# Mutating a minibinder against lysozyme

Target, lysozyme: MSLRNKIAIGALTGVLGMTGALVSWFEGRSLVAYLDPVGIPTICEGVTLGVKLGDQATPAQCDQLLLRELRIALTAVDRQVRMPLPDTRRAALGSFVYNVGERQFSSSTLLRLLNSGDVRGACAQLSRWVYAGGKELAGLVHRRAAEREMCEVGL

Starting minibinder: RDSDFSDAALRRLEAFLSFDFSDFSDDGDDDDDGFYSASTAAFFYAVDAVRAAKEAGYSFSARDLPRLILALASGDFDEAVLIMARVQ

Predicted complex (target, then binder):
């Protein structure tokens, strides 16, 4: 099978795949729980809920956690956004919600602008979400820029 | 269309995408409730490819990473190779 055929068969054709690729790139994977920059126990692809230092996961367990957490994030996007979204924009917002959490998304100016029809303004709001523990993190700046680029496809 | 690839760019893309798709047997989407359009198999392919690229030491700009993801998602091989030509 040619390289082109492998790409076509395994292409990231859906929101879940695009969101997963974006999140996996920025989160990386750890099979052993560690502390993130603000001291929160974290495992796998940035999973924090219920995680304690000393926890371990297999690759298969990380895969299932990632899939579950992405579905939660994308469901939150689909539930709260009151306008049609192309798959690229849905994936960008899913990645954002995965990182910052549904509560922060629900109260965000981003969501308010999006639901008022200001899509470009909503995508621009991603650039504001670059702080953790009161400190601007270069990794978050880079991550938000990638999410914003995907959010703005078609504008 | 005409593509003007360096050997290095092509080798990087081949390494990025050299995982065995033949082991996947996808008999449908993960959920038909209408909120998601991705199959579970495509999801795991995407995650594995990105993880392999990161382990291989690739670095993408904030502009190029989502464009590569979109090119792969749409089967646009020529665009994917052009993006990989810029990767360091």
């Amino acid at each position: 099978m040619s390289l082109r055929n492998k790409i076509a068969i395994g292409a990231l054709t859906g929101v879940l795949g695009m969101t997963g690729a974006l999140v996996s790139w920025f989160e990386g994977r750890s099979l052993v729980a560690y502390l993130d920059p603000v001291g929160i126990p974290t495992i796998c692809e940035g999973v924090t809920l219920g995680v304690k230092l000393g926890d371990q996961a297999t690759p298969a367990q990380c895969d299932q956690l990632l899939l579950r957490e992405l579905r939660i994030a994308l469901t939150a996007v689909d539930r709260q956004v009151r306008m049609p979204l192309p798959d690229t924009r849905r994936a960008a917002l899913g990645s954002f919600v995965y990182n910052v959490g549904e509560r922060q998304f629900s109260s965000s100016t981003l969501l308010r602008l999006l639901n008022s029809g200001d899509v470009r303004g909503a995508c621009a709001q991603l650039s504001r979400w670059v702080y953790a523990g009161g400190k601007e993190l270069a990794g978050l700046v880079h991550r938000r820029a990638a999410e914003r680029e995907m959010c703005e496809v078609g504008l | 269309r005409d593509s003007d690839f360096s050997d290095a760019a092509l080798r990087r893309l081949e390494a990025f995408l050299s995982f065995d798709f033949s082991d996947f047997s996808d008999d449908g989407d993960d959920d038909d409730d209408g909120f998601y359009s991705a199959s579970t198999a495509a999801f795991f392919y995407a995650v594995d490819a990105v993880r392999a690229a990161k382990e291989a030491g690739y670095s993408f700009s904030a502009r190029d990473l989502p464009r590569l993801i979109l090119a792969l998602a749409s089967g646009d091989f020529d665009e994917a190779v052009l993006i990989m030509a810029r990767v360091q």

Every structure and binding outcome described here came from computational prediction, not from measurement.

Variant 1. If I had to sum up S39I with P66V, the prediction would be "much better". Binder S39, in helix 2, had no stable partner, whereas isoleucine reached target I9. In helix 3, valine kept proline's contacts with target A146, E149 and M150. The binder shifted, bringing its L13 against target I9 and L12. Added hydrophobic burial and a more regular helix 3 were both plausible explanations. Both mutations were carried forward as the running best.

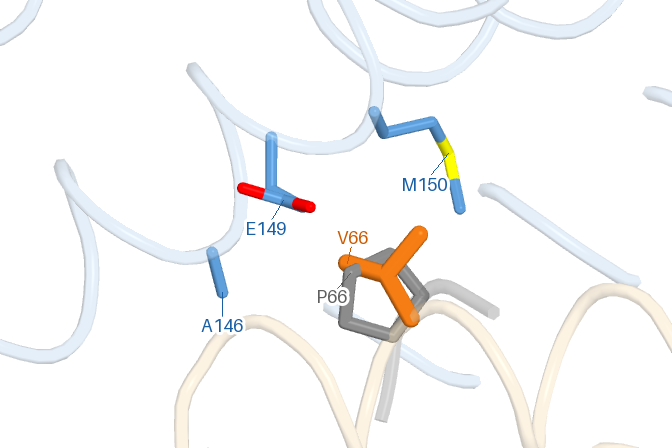
P66V beside target A146, E149 and M150, with the old side chain gray, the new one orange and target residues blue. Here and below, any dashes link polar atoms that lie close in one sampled model; only those that persist from model to model count as bonds in the text.

Variant 2. The F44M, A62E and L65A variant's predicted affinity fell sharply. The binder docked differently, and methionine left the F44 site on target D63 and L67. Glutamate hydrogen-bonded to target W25 instead of resting on A145 and A146, while alanine kept leucine's contact with target W25 but lost F26. The new polar bond probably could not repay the lost packing.

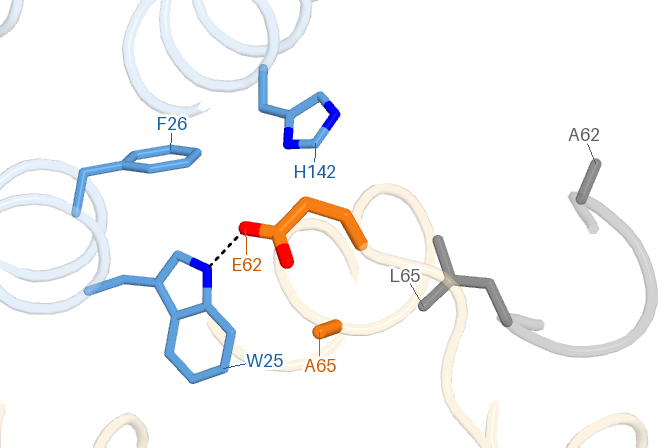
A62E and L65A near target W25, F26 and H142, with the old binder laid onto the new pose.

Variant 3. Carrying A62I and I69Y, the binder was predicted to bind far worse than the running best. Binder A62 had sat against target A145 and A146, and I69 among target M18, A21, L22 and M150. The variant could not be placed reliably, so its contacts were unknown. Either larger side chain may have crowded the helix 3 face.

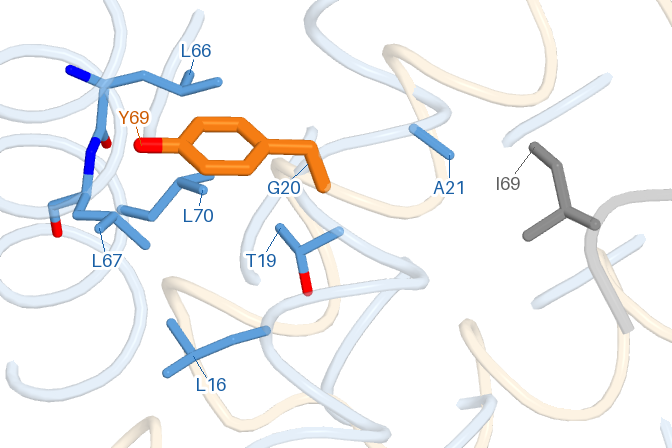
I69Y laid onto the earlier pose, with target L16, G20, A21 and L66 among the residues drawn.

Variant 4. For F43M, F44L and L65S together, the predicted verdict was "much worse". Binder F43 had covered target L16, G17, L67 and L70, F44 had met target D63 and L67, and L65 had touched target W25 and F26. No dependable complex emerged. Serine seemed a poor partner for those aromatic rings, though its effect was not isolated.

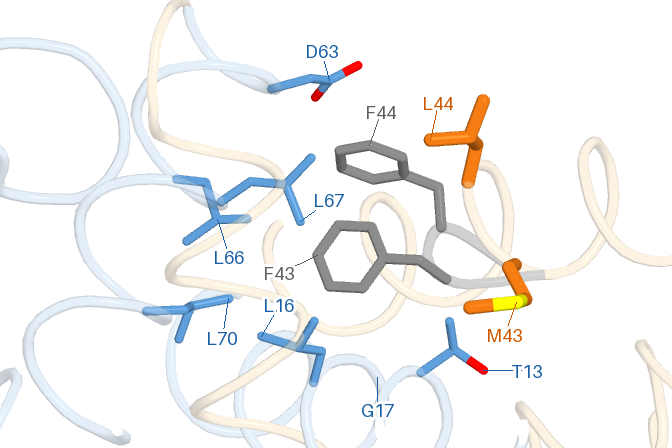
F43M and F44L laid onto the earlier pose, near target L16, G17, D63 and L67.

Variant 5. With F35M, L65F and I69A, predicted affinity dropped steeply. Binder F35 had touched target M1, while L65 and I69 had covered the hydrophobic patch including target L22, W25 and F26. Again the docking was uncertain. Enlarging one helix 3 side chain while trimming its neighbour may have spoiled a close fit.

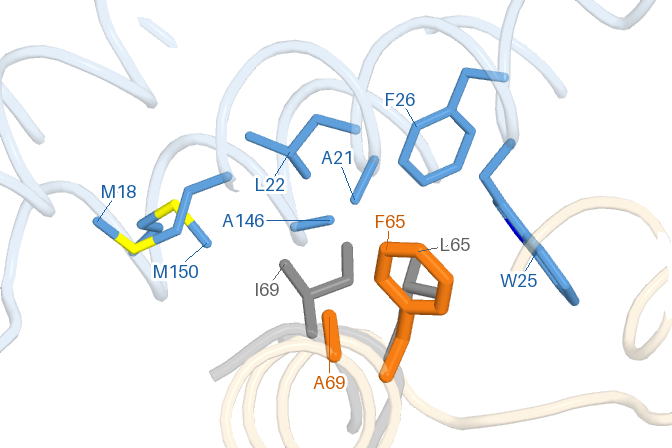
L65F and I69A with target M18, A21, L22, W25 and F26.

Variant 6. Carrying R51G and I69M, the binder was expected to bind much more weakly than the running best. Glycine escaped a likely repulsion from target R29 but gave up the salt bridge to target E45, and it tends to destabilize helices. Methionine kept target M18 while losing A21, L22 and M150. Hydrophobicity alone seemed insufficient at position 69, although either mutation could have caused the drop.

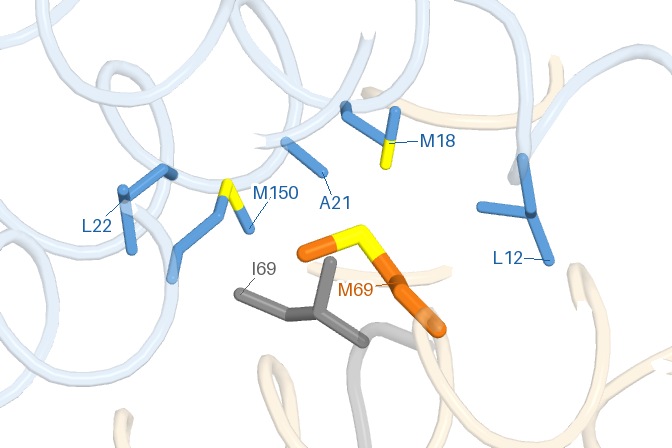
I69M with target M18, A21, L22 and M150.

Variant 7. In a word, the prediction for R63K with L70V was "neutral". Lysine preserved the positive charge and arginine's contact with target E149. Binder L70 had only grazed the target, and valine remained marginal near target M18 and T88. Both conservative changes appeared tolerable, but neither was kept.

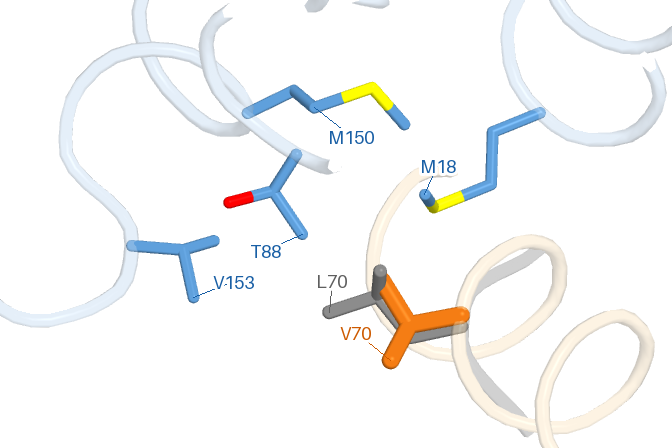
L70V near target M18, T88, M150 and V153.

Variant 8. The F43V, A62P and A73M variant's predicted affinity increased. Valine settled on target T13 and L16, giving up phenylalanine's reach to target G17, L67 and L70. Proline retained alanine's contacts with target A145 and A146, in a spot near the start of helix 3 where its rigidity could be accommodated. Methionine moved from alanine's partner, target M18, to G14 and G17, plausibly filling space that these glycines left open. The binder shifted, and its S22 gained a backbone hydrogen bond with target Q64. No single mutation could be credited, and all three entered the running best.

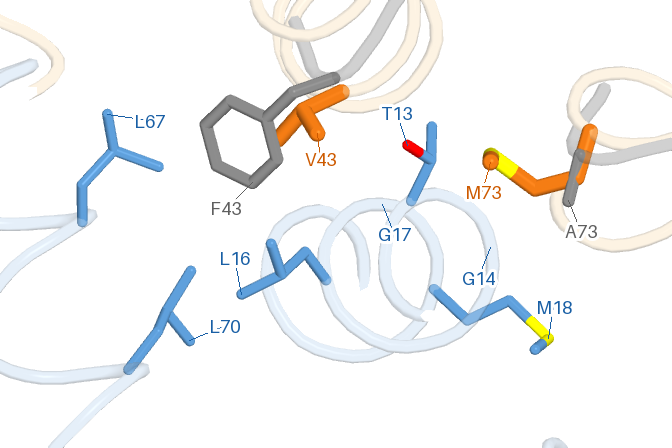
F43V and A73M with target T13, G14, L16, G17 and M18.

Variant 9. Carrying D20N, Y36F and V47M, the binder was predicted to bind like the running best. Loop position 20 had no lasting contact before or after. Phenylalanine added target I9 to tyrosine's contact with M1, and methionine stayed on target G20 as valine had. These additions and changes may have been offset elsewhere, since binder F44 lost target L66. None was kept.

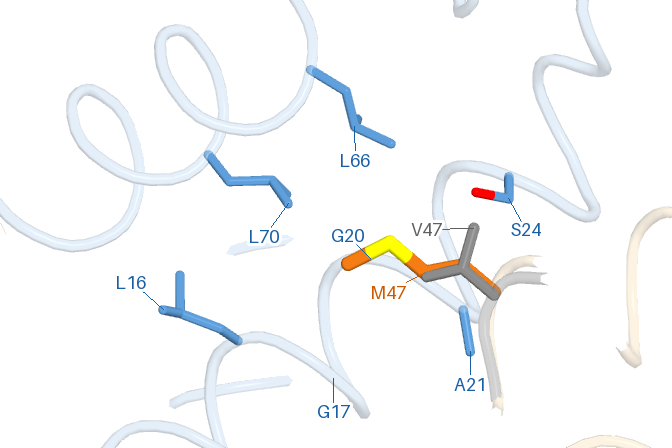
V47M with target G17, G20, A21 and S24.

Variant 10. If I had to sum up A42V with V50A, the prediction would be "worse". Position 42 only brushed target T13 with either residue, and position 50 still touched target A21. The contacts explained little, though alanine would bury less surface than valine, and the bond between binder S22 and target Q64 disappeared.

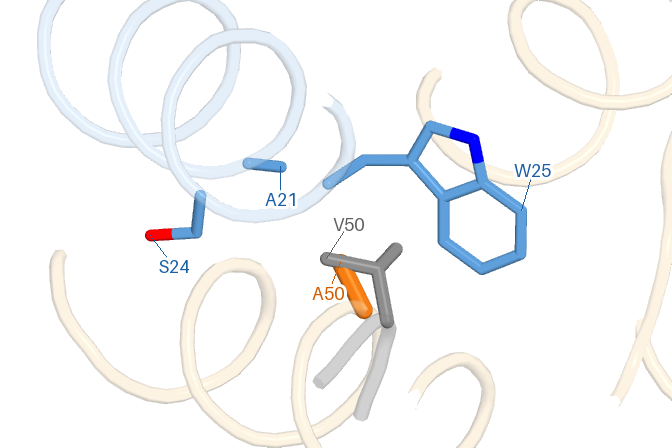
V50A with target A21, S24 and W25.

Variant 11. The R12I, F21E and S22L variant's predicted affinity was maintained. Binder R12, in helix 1, had lain against target A8 and L12, while loop residues F21 and S22 had met target L67 and Q64, respectively. None of the replacements held a stable contact, suggesting that these interactions were dispensable. The running best stood.

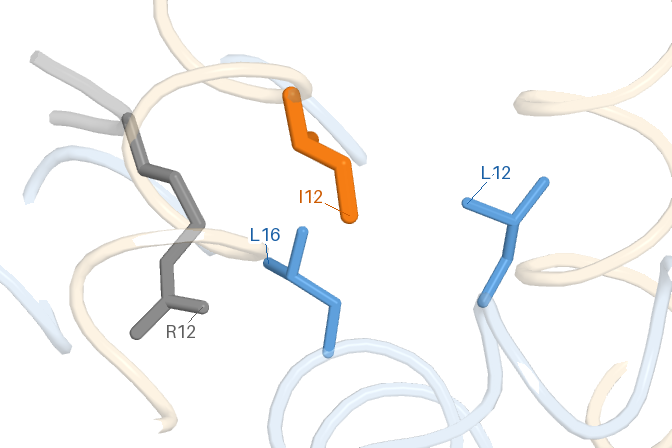
R12I near target L12 and L16, with the old binder laid onto the new pose.

Variant 12. Carrying V47S and V50A, the binder was predicted to bind worse than the running best. Serine replaced valine's nonpolar contact at target G20 with hydrogen bonding to the backbone of G20 and A21. Position 50 moved from target A21 to W25. Burying a hydroxyl costs desolvation, but V50A, shared with variant 10, was an equally reasonable suspect.

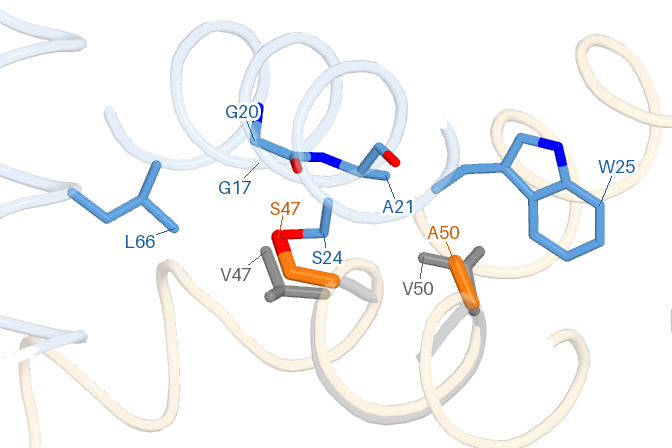
V47S and V50A with target G20, A21, S24 and W25.

Variant 13. For R1I, F44M and L70N, the one-word prediction was "worse". The binder's first residue stayed out of the interface. Methionine kept phenylalanine's contacts with target D63 and L67 but lost L66. Binder L70 had rested on target M18, whereas asparagine only skimmed it. A polar amide may have suited this greasy edge less well than leucine or the earlier valine.

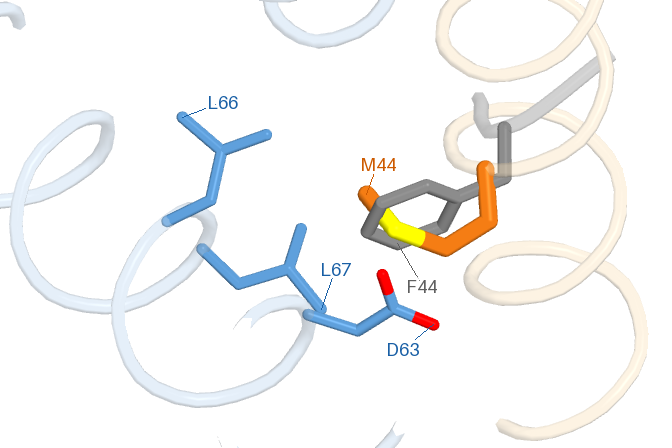
F44M with target D63, L66 and L67.

Variant 14. With F21Y and Y36H, predicted affinity was essentially unchanged. Tyrosine lost the contact of binder F21 with target L67, and histidine lost that of binder Y36 with target M1. As variant 11 had suggested for position 21, these sites seemed peripheral. Neither mutation was retained.

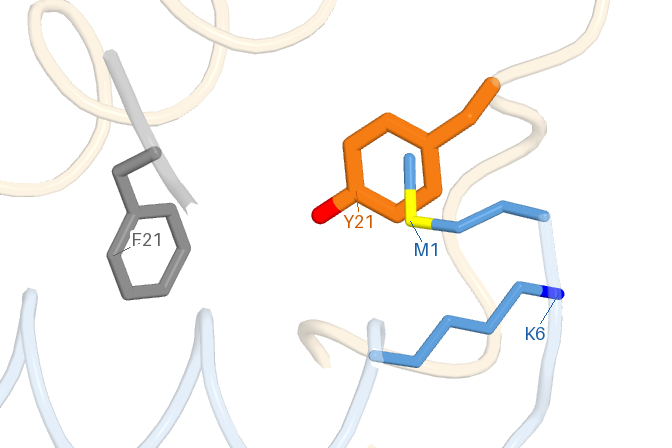
F21Y near target M1 and K6, with the old binder laid onto the new pose.

Variant 15. Carrying F16Q, R51Q and K54W, the binder was expected to bind less well than the running best. Position 16 lost target L12 and L16 and merely grazed R71. Q51 traded the salt bridge with target E45 for a hydrogen bond to S24. Tryptophan still touched target W25 but lacked lysine's hydrogen bond to its backbone. Losing these polar anchors may have outweighed the new interactions.

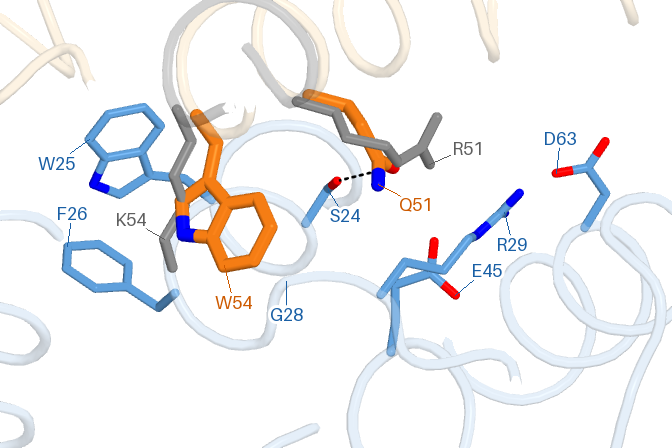
R51Q and K54W with target S24, W25, R29 and E45.

Variant 16. Summed up in a word, R12H, F16V and F44P were predicted to be "neutral". Positions 12 and 16 both let go of the target, including its L12. Proline touched target L16 and G17 instead of phenylalanine's D63, L66 and L67. The contacts did not explain why a helix-disrupting proline was tolerated. Still, neither phenylalanine appeared essential, which pointed suspicion toward the other mutations in variants 13 and 15. The running best remained.

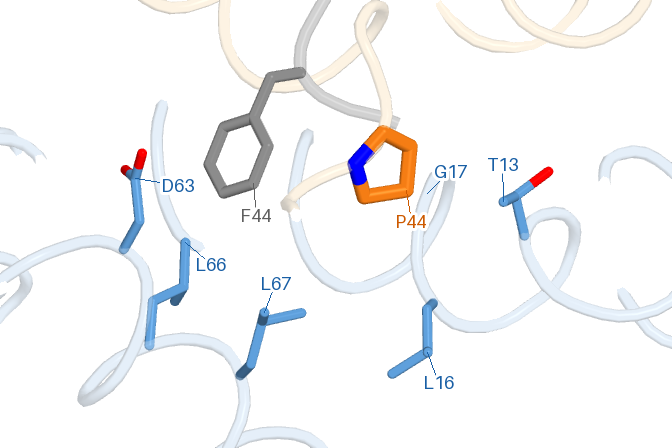
F44P with target L16, G17, D63, L66 and L67.

Variant 17. The F5I, R12L and D32E variant's predicted affinity held level. Position 5 had no persistent contact either way, and leucine kept arginine's contact with target A8 but lost L12. Glutamate did not preserve the salt bridge from binder D32 to target K6, suggesting that this pairing contributed little. None was adopted.

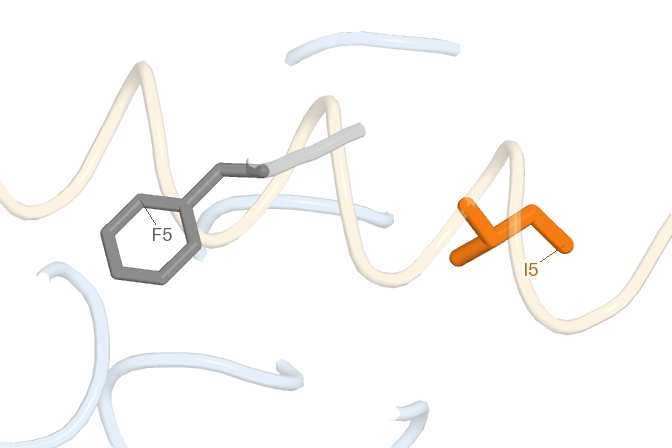
F5I, with the old binder laid onto the new pose and no target residue close enough to draw.

The overall best was variant 8, combining S39I, P66V, F43V, A62P and A73M. It had a confidently modelled interface and was predicted to bind far better than the starting design.

Final sequence: RDSDFSDAALRRLEAFLSFDFSDFSDDGDDDDDGFYSAITAAVFYAVDAVRAAKEAGYSFSPRDLVRLILALMSGDFDEAVLIMARVQ

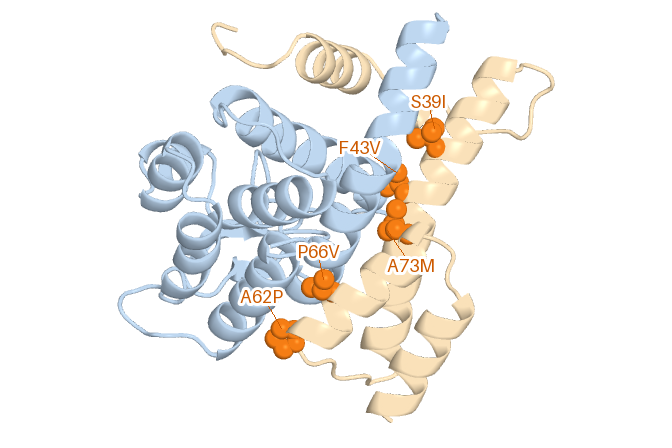
The final complex, with the target pale blue, the binder pale orange and side chains differing from the start as orange spheres.

The predictions favored a closely fitted nonpolar face on binder helices 2 and 3. On helix 3, that meant leucine at 65 against target W25 and F26, and isoleucine at 69 against target M18, A21 and L22. Compact P62 and V66 lay around target A146, with the longer M73 over target G14 and G17. On helix 2, they favored I39 against target I9, V43 against target T13 and L16, and nonpolar residues at 47 and 50 over target G20 and A21, with more bulk than alanine at 50. Binder R51 and K54 supplied polar links to target E45 and the W25 backbone. Binder positions 12, 21 and 36 were comparatively permissive.

The predictions argued against replacing binder L65 or I69, placing glutamate or isoleucine at 62, introducing polar residues at 47 or 70, and removing the R51 salt bridge. Because mutations always came in groups, each of these preferences remained an inference.